Side-chain choices for a nanobody against a bacterial ABM domain-containing protein

The chemical problem at this site is how to cover a largely helical surface that mixes small or nonpolar residues with charged side chains and exposed backbone. A binder has to fit the former without leaving the latter cut off from both water and hydrogen-bond partners. Here the target is a bacterial ABM domain-containing protein and the binder is a nanobody. All structures and binding outcomes below are computed rather than measured.

Target sequence: MQAHTEALEITTFRLQDCTWRTFLRANAEVDAWLRRQPGFRWRRIARRRDGTVVDMLLWDSVAHGTAAARRLMRELRGAAIHALIDPNTVSWDIAPVQHVSGEARDGREADAETETDSLAA

Starting nanobody: QWQLVESGGGLVQAGGSLRLSCTASGFTVSDYVVGWYRQTAGNEREWVAFITSGGSTYYADSVKGRFTISRDNAKNTVYLQMNSLKPEDTAVYYCATSYLSSMRYTRYWGQGTPVTVSS

Predicted complex (target, then binder):
Amino acid sequence: MQAHTEALEITTFRLQDCTWRTFLRANAEVDAWLRRQPGFRWRRIARRRDGTVVDMLLWDSVAHGTAAARRLMRELRGAAIHALIDPNTVSWDIAPVQHVSGEARDGREADAETETDSLAA
Amino acid sequence: QWQLVESGGGLVQAGGSLRLSCTASGFTVSDYVVGWYRQTAGNEREWVAFITSGGSTYYADSVKGRFTISRDNAKNTVYLQMNSLKPEDTAVYYCATSYLSSMRYTRYWGQGTPVTVSS
């Protein structure tokens, strides 16, 4: 049986001529909102060398992440972050996690089966 | 249809003041982030000031302390009070808002209102 697998939401974008510090300050409201969303686990924001922002969110499932994205459009539509992102550069996707590593090897089994299927191709 | 109409630009001496207005139709300004960008010839538009739906205000470092953004919900209008104007404030000022729908950002722009600050 395929259980509801945790999901990684990735949004990439360029900033609209604002400083990193200004962007991070605007995200305090988003961080607080995210902590209240069903299925939210953690957030990581990274920057590529070319300045592209990579915003990564982990959810309990694709359904949790997709539902939260819809609520964000209603509940945070007035937030400052929307003025600080270049709209022509936004890319969004969400996908179920297929492999995890970096903990004690005893902790994760589901990703080994997925990797075996990929190698069999 | 969403529209934004700016007014209040003009010619002013350095040290002077102007108030810009941005009146919205098709949407309620208090539901979105609304603000001002400016553009000089040959350059990209730079942000100036924003007001969030909750009323929080943000300013670019170059205008902080001189410009004040405000909102009148009854008139569906956002204002930019520009004091202590400098020649480097000379630009076309645009009102804008952003809307996210179906994972797509759309930025709606006004037509722009020119501001010239003479030395």

Numbering runs sequentially along each chain, with no antibody scheme. In the starting model, CDR1 meets target Arg77, His82 and Ala83, while CDR2 lies against target Arg25, Ala26 and the stretch from Gly78 to Leu84. CDR3 reaches from target His82 across to Met73 and Trp92, and the framework contacts the target around Gln16 and Asp17. Each design is compared with the template, meaning the best design so far.

Taken alone, the S102G variant is predicted to bind about as tightly as the template. Ser102 in CDR3 only grazes target Met73, and glycine does the same, so the serine hydroxyl seems to contribute little. The template keeps serine.

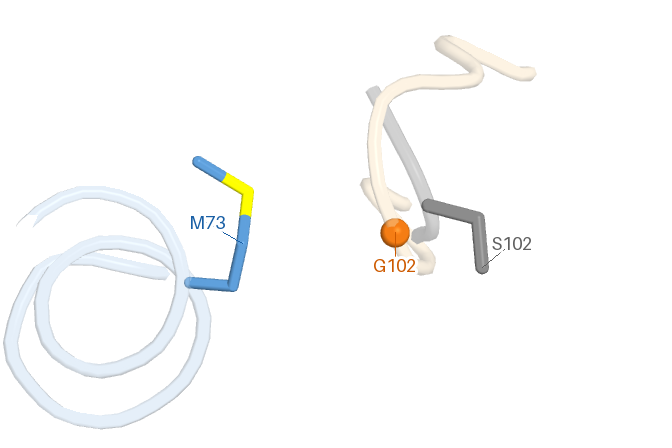
S102G is shown beside target Met73, with the old side chain in gray, the new one in orange and the target in blue. Throughout, dashed lines are the polar contacts of just the one model drawn; some don't hold up in repeat predictions, and the text doesn't count them.

If the binder carries V33Q, it is expected to bind less strongly. Val33 in CDR1 rests against target His82 and Ala83. The glutamine design has no reliably modelled placement, so it is only an inference that a longer, polar side chain fits this spot poorly. Valine stays.

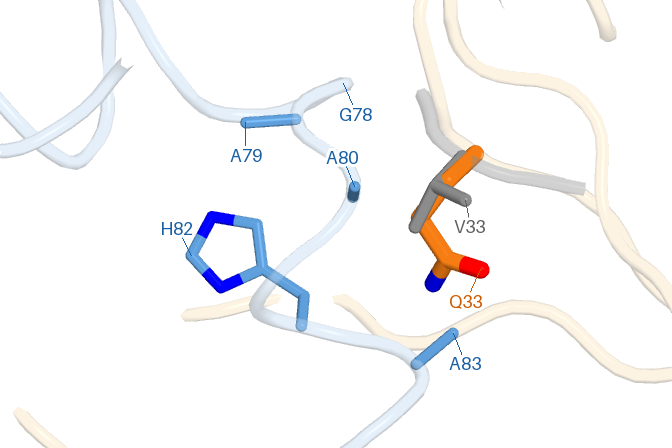
V33Q is shown with target Gly78, Ala79, Ala80, His82 and Ala83.

All told, the Y32D variant is predicted to bind more weakly. Tyr32 in CDR1 lies against target Arg77. Aspartate could in principle pair with that arginine, but the model settles on no dependable arrangement. Arginine often stacks on aromatic rings, and a short carboxylate may be a poor replacement for that surface.

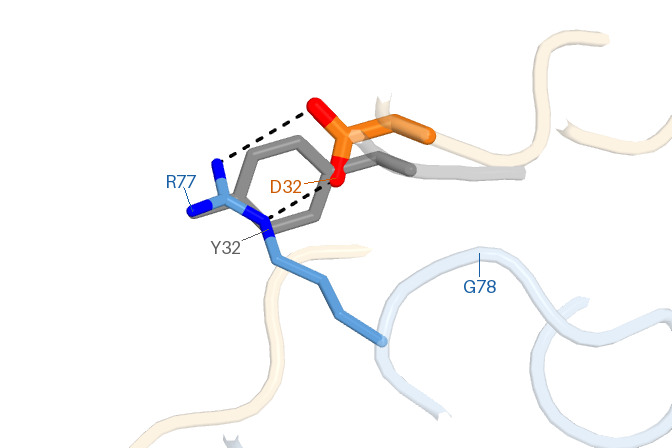
Y32D is shown with target Arg77 and Gly78.

On its own, S53Y gives a design predicted to bind more tightly than the template. Ser53 in CDR2 touches target Gly78 and forms a backbone-to-backbone hydrogen bond with it. Tyrosine preserves both, adds packing against target Glu29 and Ala79, and hydrogen-bonds to Glu29. Its reach plausibly outweighs the loss of binder Asp31's backbone hydrogen bond to target Arg77 and binder Trp47's contact with target Thr22. S53Y joins the template.

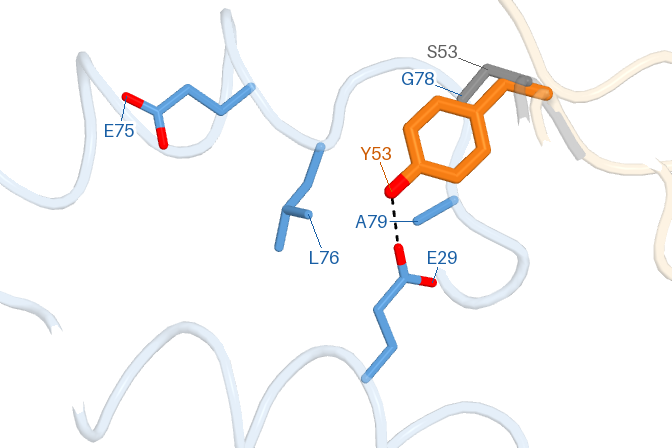
S53Y is shown with target Glu29, Glu75, Leu76, Gly78 and Ala79.

If this template takes F50V and L100Y together, it is expected to bind less strongly. Phe50 in CDR2 covers target Ala80, Ala83 and Leu84, whereas valine reaches only Ala83. In CDR3, Tyr100 keeps leucine's contact with target Met73 and adds Leu72. Lost aromatic coverage is a reasonable explanation, but the two effects cannot be separated. Neither substitution is kept.

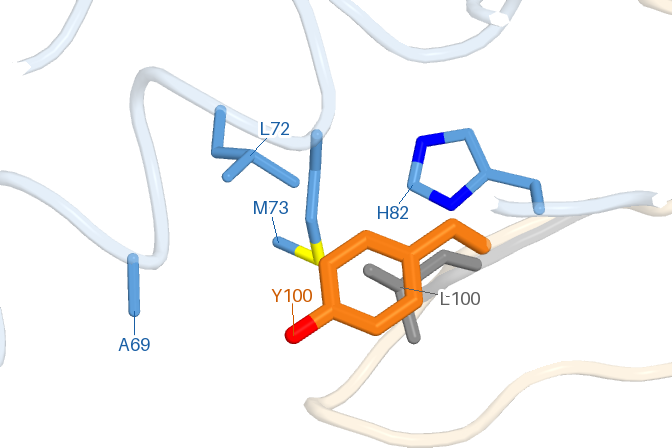
L100Y is shown with target Ala69, Leu72, Met73 and His82.

Overall, the design with D31S and V33I is predicted to bind far more weakly. Binder Asp31 forms a salt bridge with target Arg77, which serine cannot do, and isoleucine adds bulk where binder Val33 meets target His82 and Ala83. Either CDR1 change could be responsible, and the modelled complex is too uncertain to show new contacts.

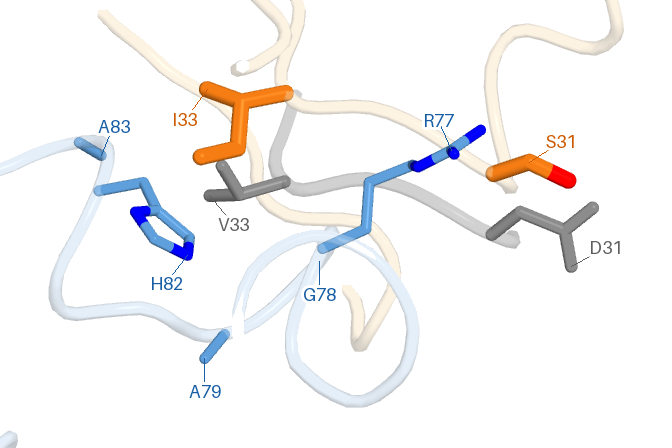
V33I and D31S are shown with target Arg77, Gly78, Ala79, His82 and Ala83.

Taken as a pair, V33N and F50S are predicted to make binding much weaker. Binder Val33 and Phe50 both press against target Ala83 and its neighbours, and both become small and polar. No trustworthy placement emerges. The pair probably strips away nonpolar cover from this helix, though each one's share is unknown.

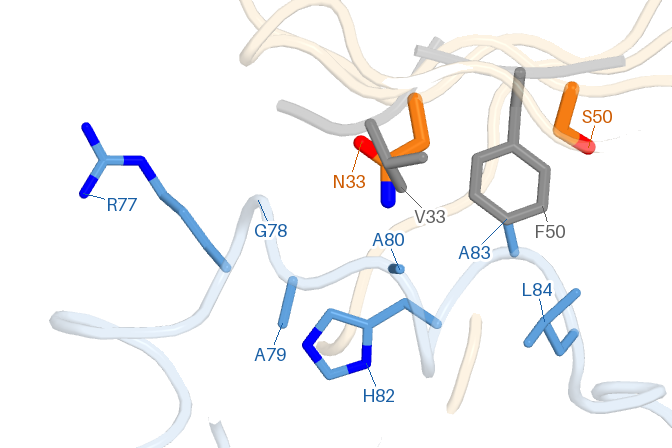
V33N and F50S are shown with target residues including Ala80, His82, Ala83 and Leu84.

If the binder receives Y105L, it is expected to bind far more strongly. Tyr105 in CDR3 hydrogen-bonds to target His82 and lies against His82, Ile85, Pro87 and Val90. Leucine gives up the hydrogen bond and Val90 but keeps the rest, while binder Leu100 gains contact with target His82. These contacts hardly explain so large a gain; perhaps the smaller side chain lets the loop settle better. The template now carries S53Y and Y105L.

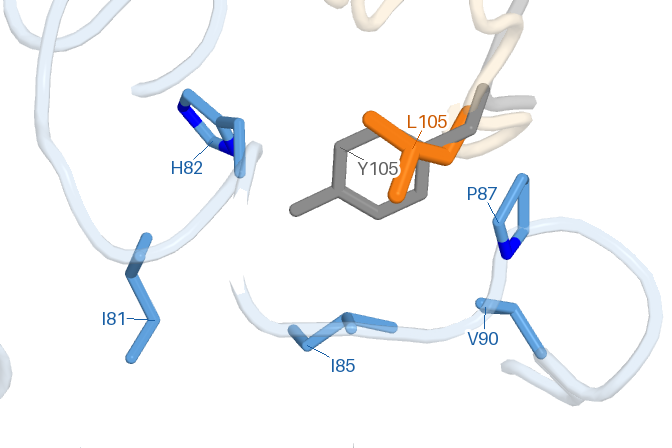
Y105L is shown with target Ile81, His82, Ile85, Pro87 and Val90.

All told, the L100K variant has weaker predicted binding. Binder Leu100 touches target Met73 and His82, but lysine retains only His82. Nearby, binder Met103 loses contact with target Ala69 and Met73. A charge here appears to disturb the nonpolar packing around it, and leucine stays.

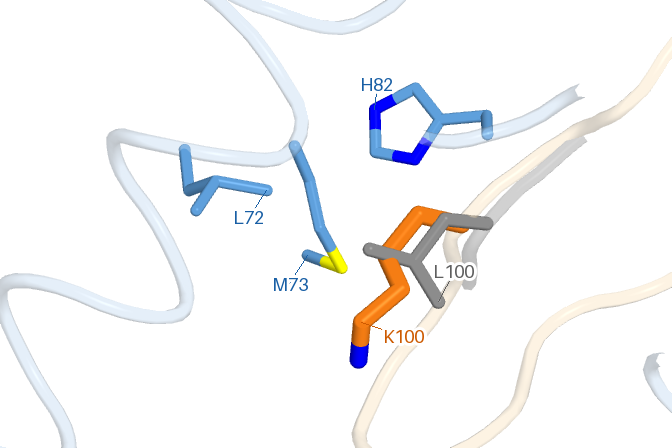
L100K is shown with target Leu72, Met73 and His82.

Taken together, Y53H and L100I give a design predicted to bind far less tightly. Binder His53 keeps the hydrogen bonds to target Glu29 and Gly78. It lacks the packing against target Glu29, Leu76 and Ala79 and the bond to the Glu75 backbone that tyrosine makes in the current template. Binder Ile100 touches the same residues as leucine. The contacts therefore point toward position 53, although a cost from isoleucine's different branching cannot be excluded.

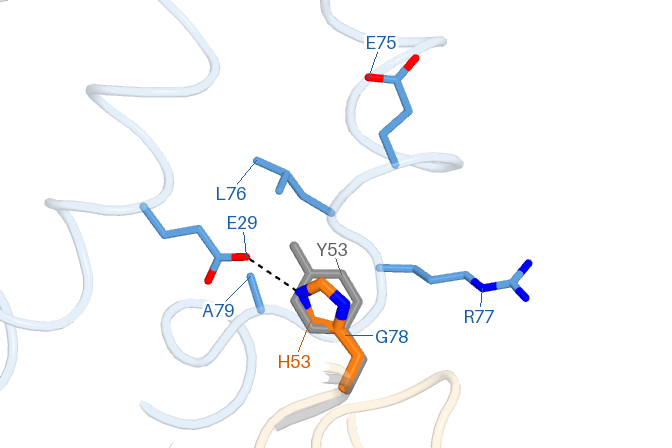
Y53H is shown with target Glu29 and the stretch from Glu75 to Ala79.

If V33A is introduced, the binder is expected to bind much less strongly. Alanine removes the methyl groups that binder Val33 can present to target His82 and Ala83, and the complex is no longer modelled with confidence. Since glutamine also fares worse, this position seems sensitive to size and shape, with nonpolar character alone being insufficient.

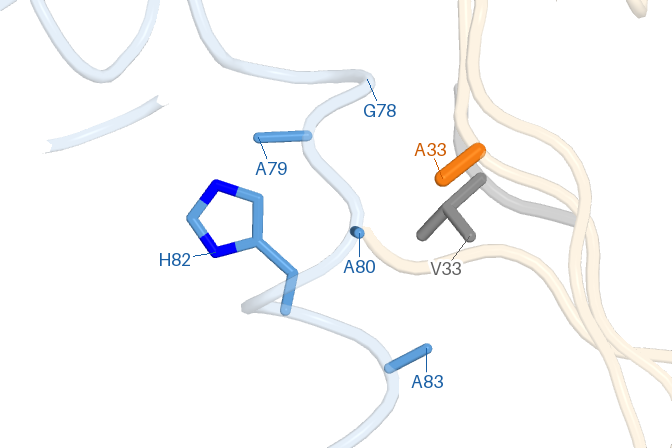
V33A is shown with target Gly78, Ala79, Ala80, His82 and Ala83.

Overall, the Y32V variant is computed to bind far more weakly. The contact between binder Tyr32 and target Arg77 is again at stake, and the new design cannot be placed reliably. With neither aspartate nor valine standing in for tyrosine, the broad ring is probably what matters.

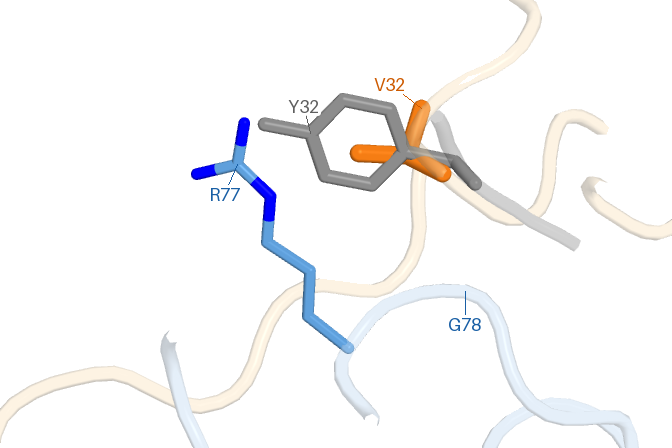
Y32V is shown with target Arg77 and Gly78.

Taken alone, the M103G variant is predicted to bind far less tightly than the template. Met103 in CDR3 spans target Ala69, Met73 and Trp92, a nonpolar patch suited to a long, adaptable side chain. Glycine has nothing to put there and may also loosen the loop, although the resulting structure is too uncertain to confirm either effect.

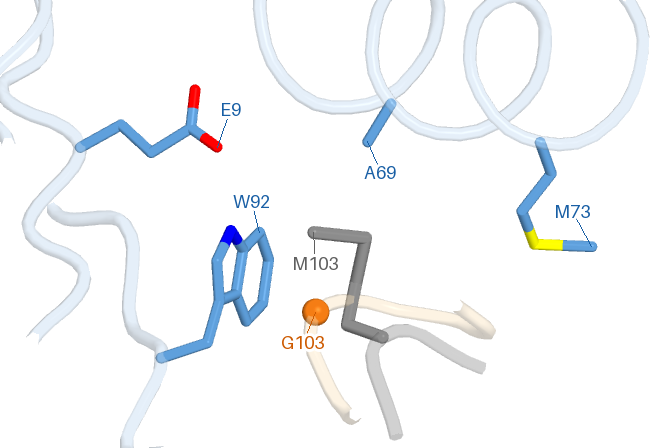
M103G is shown with target Glu9, Ala69, Met73 and Trp92.

If M103G is combined with L105Y, the design is expected to bind far less strongly. Binder Gly103 loses methionine's patch and only brushes target Val90. The restored binder Tyr105 regains its hydrogen bond to target His82 and its contact with Val90. Glycine at 103 and tyrosine at 105 are each disfavored in single-substitution comparisons, so both probably contribute.

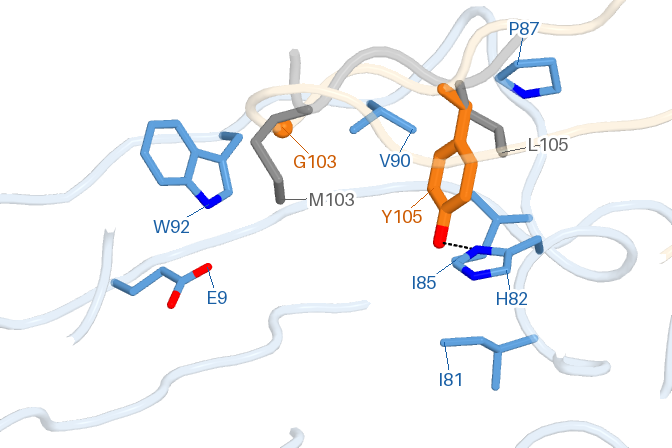
L105Y and M103G are shown with target residues including His82, Ile85, Pro87, Val90 and Trp92.

All told, the design with T52D and L105M has much weaker predicted binding. Thr52 in CDR2 touches target Ala80. Aspartate keeps that contact and adds Ala79, but brings a negative charge close to target Glu29. Binder Met105 meets the same residues as leucine. Charge repulsion is a plausible cause, though neither substitution is tested separately.

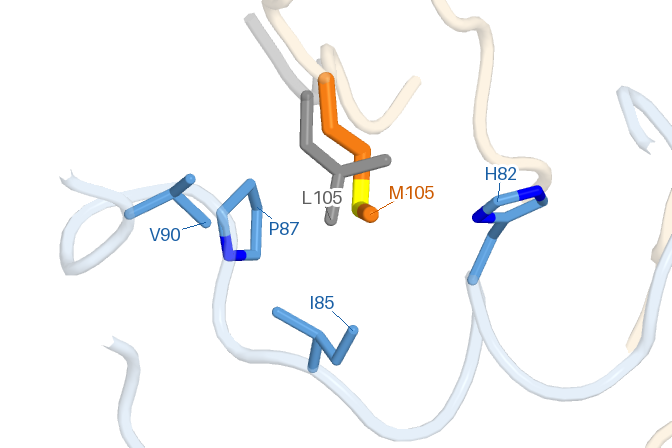
L105M is shown with target His82, Ile85, Pro87 and Val90.

By itself, R107Q is predicted to weaken binding greatly. Arg107 in CDR3 hydrogen-bonds to target Gln16 and to the backbone of His82 and Ile85, and it rests against Pro87. Glutamine keeps only the Pro87 contact. It is shorter and has fewer donors, so it apparently cannot bridge these acceptors as arginine does.

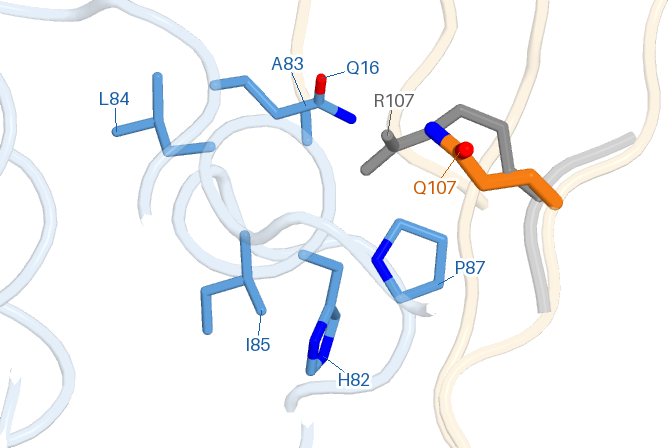
R107Q is shown with target Gln16, His82 through Ile85, and Pro87.

If the binder takes T57I and Y58W, it is expected to bind more strongly. In CDR2, Ile57 loses threonine's backbone hydrogen bond to target Arg25 and barely reaches that residue. Binder Trp58 covers target Thr22, Arg25, Ala26 and Ala80, as tyrosine does, perhaps more fully with its larger ring. Elsewhere, the backbones of binder Asp31 and Arg45 gain hydrogen bonds to target Arg77 and Gln16, respectively. The credit belongs to the pair, and both join the template.

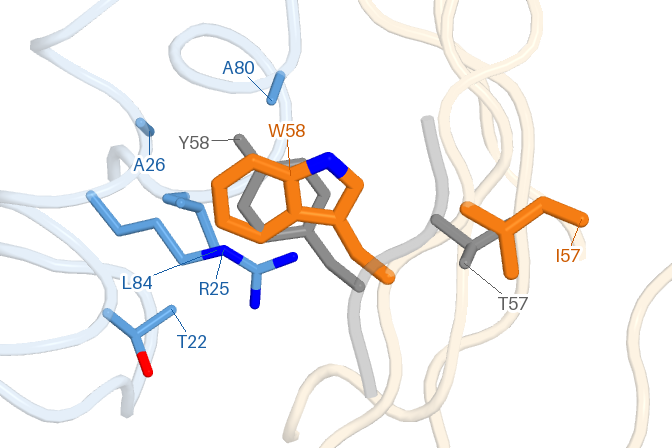
Y58W and T57I are shown with target Thr22, Arg25, Ala26, Ala80 and Leu84.

Overall, the design with D31E and F50Y is predicted to bind far more weakly. Glutamate lengthens the side chain that pairs with target Arg77, and tyrosine adds a hydroxyl where binder Phe50 meets target Ala80, Ala83 and Leu84. A strained salt bridge or a buried polar group could explain the result, but there is no dependable structure to decide between them. Neither substitution is kept.

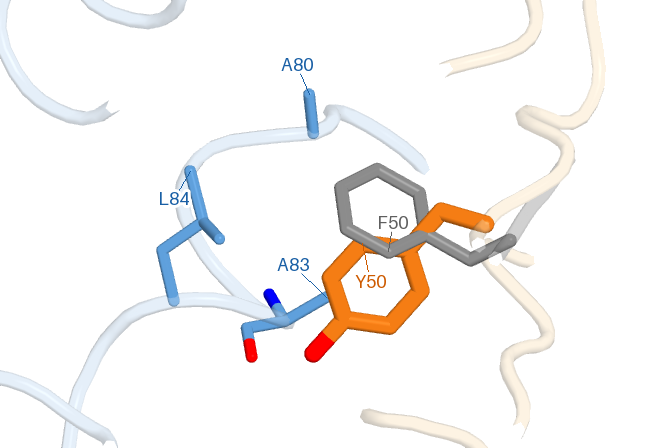
F50Y is shown laid onto the earlier design's pose, with target Ala80, Ala83 and Leu84.

The best design of the series carries S53Y, T57I, Y58W and Y105L. It is predicted to bind far more strongly than the starting nanobody, and its interface is modelled with confidence.

Final sequence: QWQLVESGGGLVQAGGSLRLSCTASGFTVSDYVVGWYRQTAGNEREWVAFITYGGSIWYADSVKGRFTISRDNAKNTVYLQMNSLKPEDTAVYYCATSYLSSMRLTRYWGQGTPVTVSS

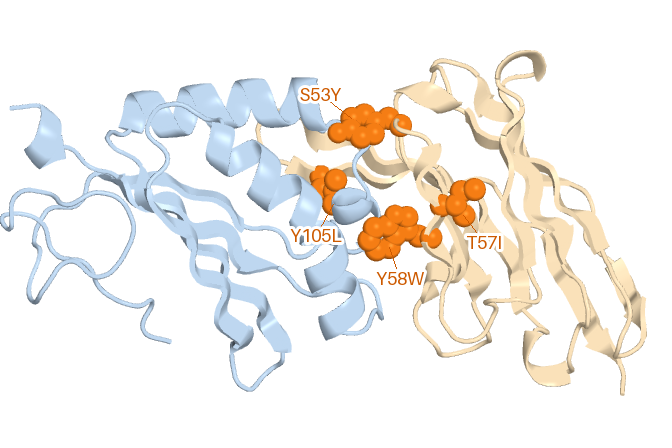
The whole final complex is shown with the target in pale blue, the binder in pale orange and the side chains that differ from the start as orange spheres.

For this target, the predictions favor closely fitted nonpolar side chains over the surface around its His82 and Ala83. On the binder, that means valine at 33, leucine at 100 and leucine in preference to tyrosine at 105, with Met103 reaching the target's Ala69, Met73 and Trp92. They also favor aromatic rings, with binder Tyr32 against target Arg77 and binder Tyr53 linking target Glu29 to the loop around Gly78. Binder Phe50, and Trp58 alongside Ile57, fit the same picture, although their evidence comes only from paired substitutions.

Among polar contacts, the predictions favor binder Arg107 as a donor to target Gln16 and the backbone of His82 and Ile85, and, less certainly, binder Asp31 opposite target Arg77. They argue against shortening the binder's side chains at 32, 103 or 107, changing the size of Val33, placing lysine at 100 and, tentatively, placing an acid at 52 near target Glu29. A hydrogen bond does not by itself make a side chain the better choice, since at binder position 105 the modelled preference is for a compact nonpolar residue that forms none.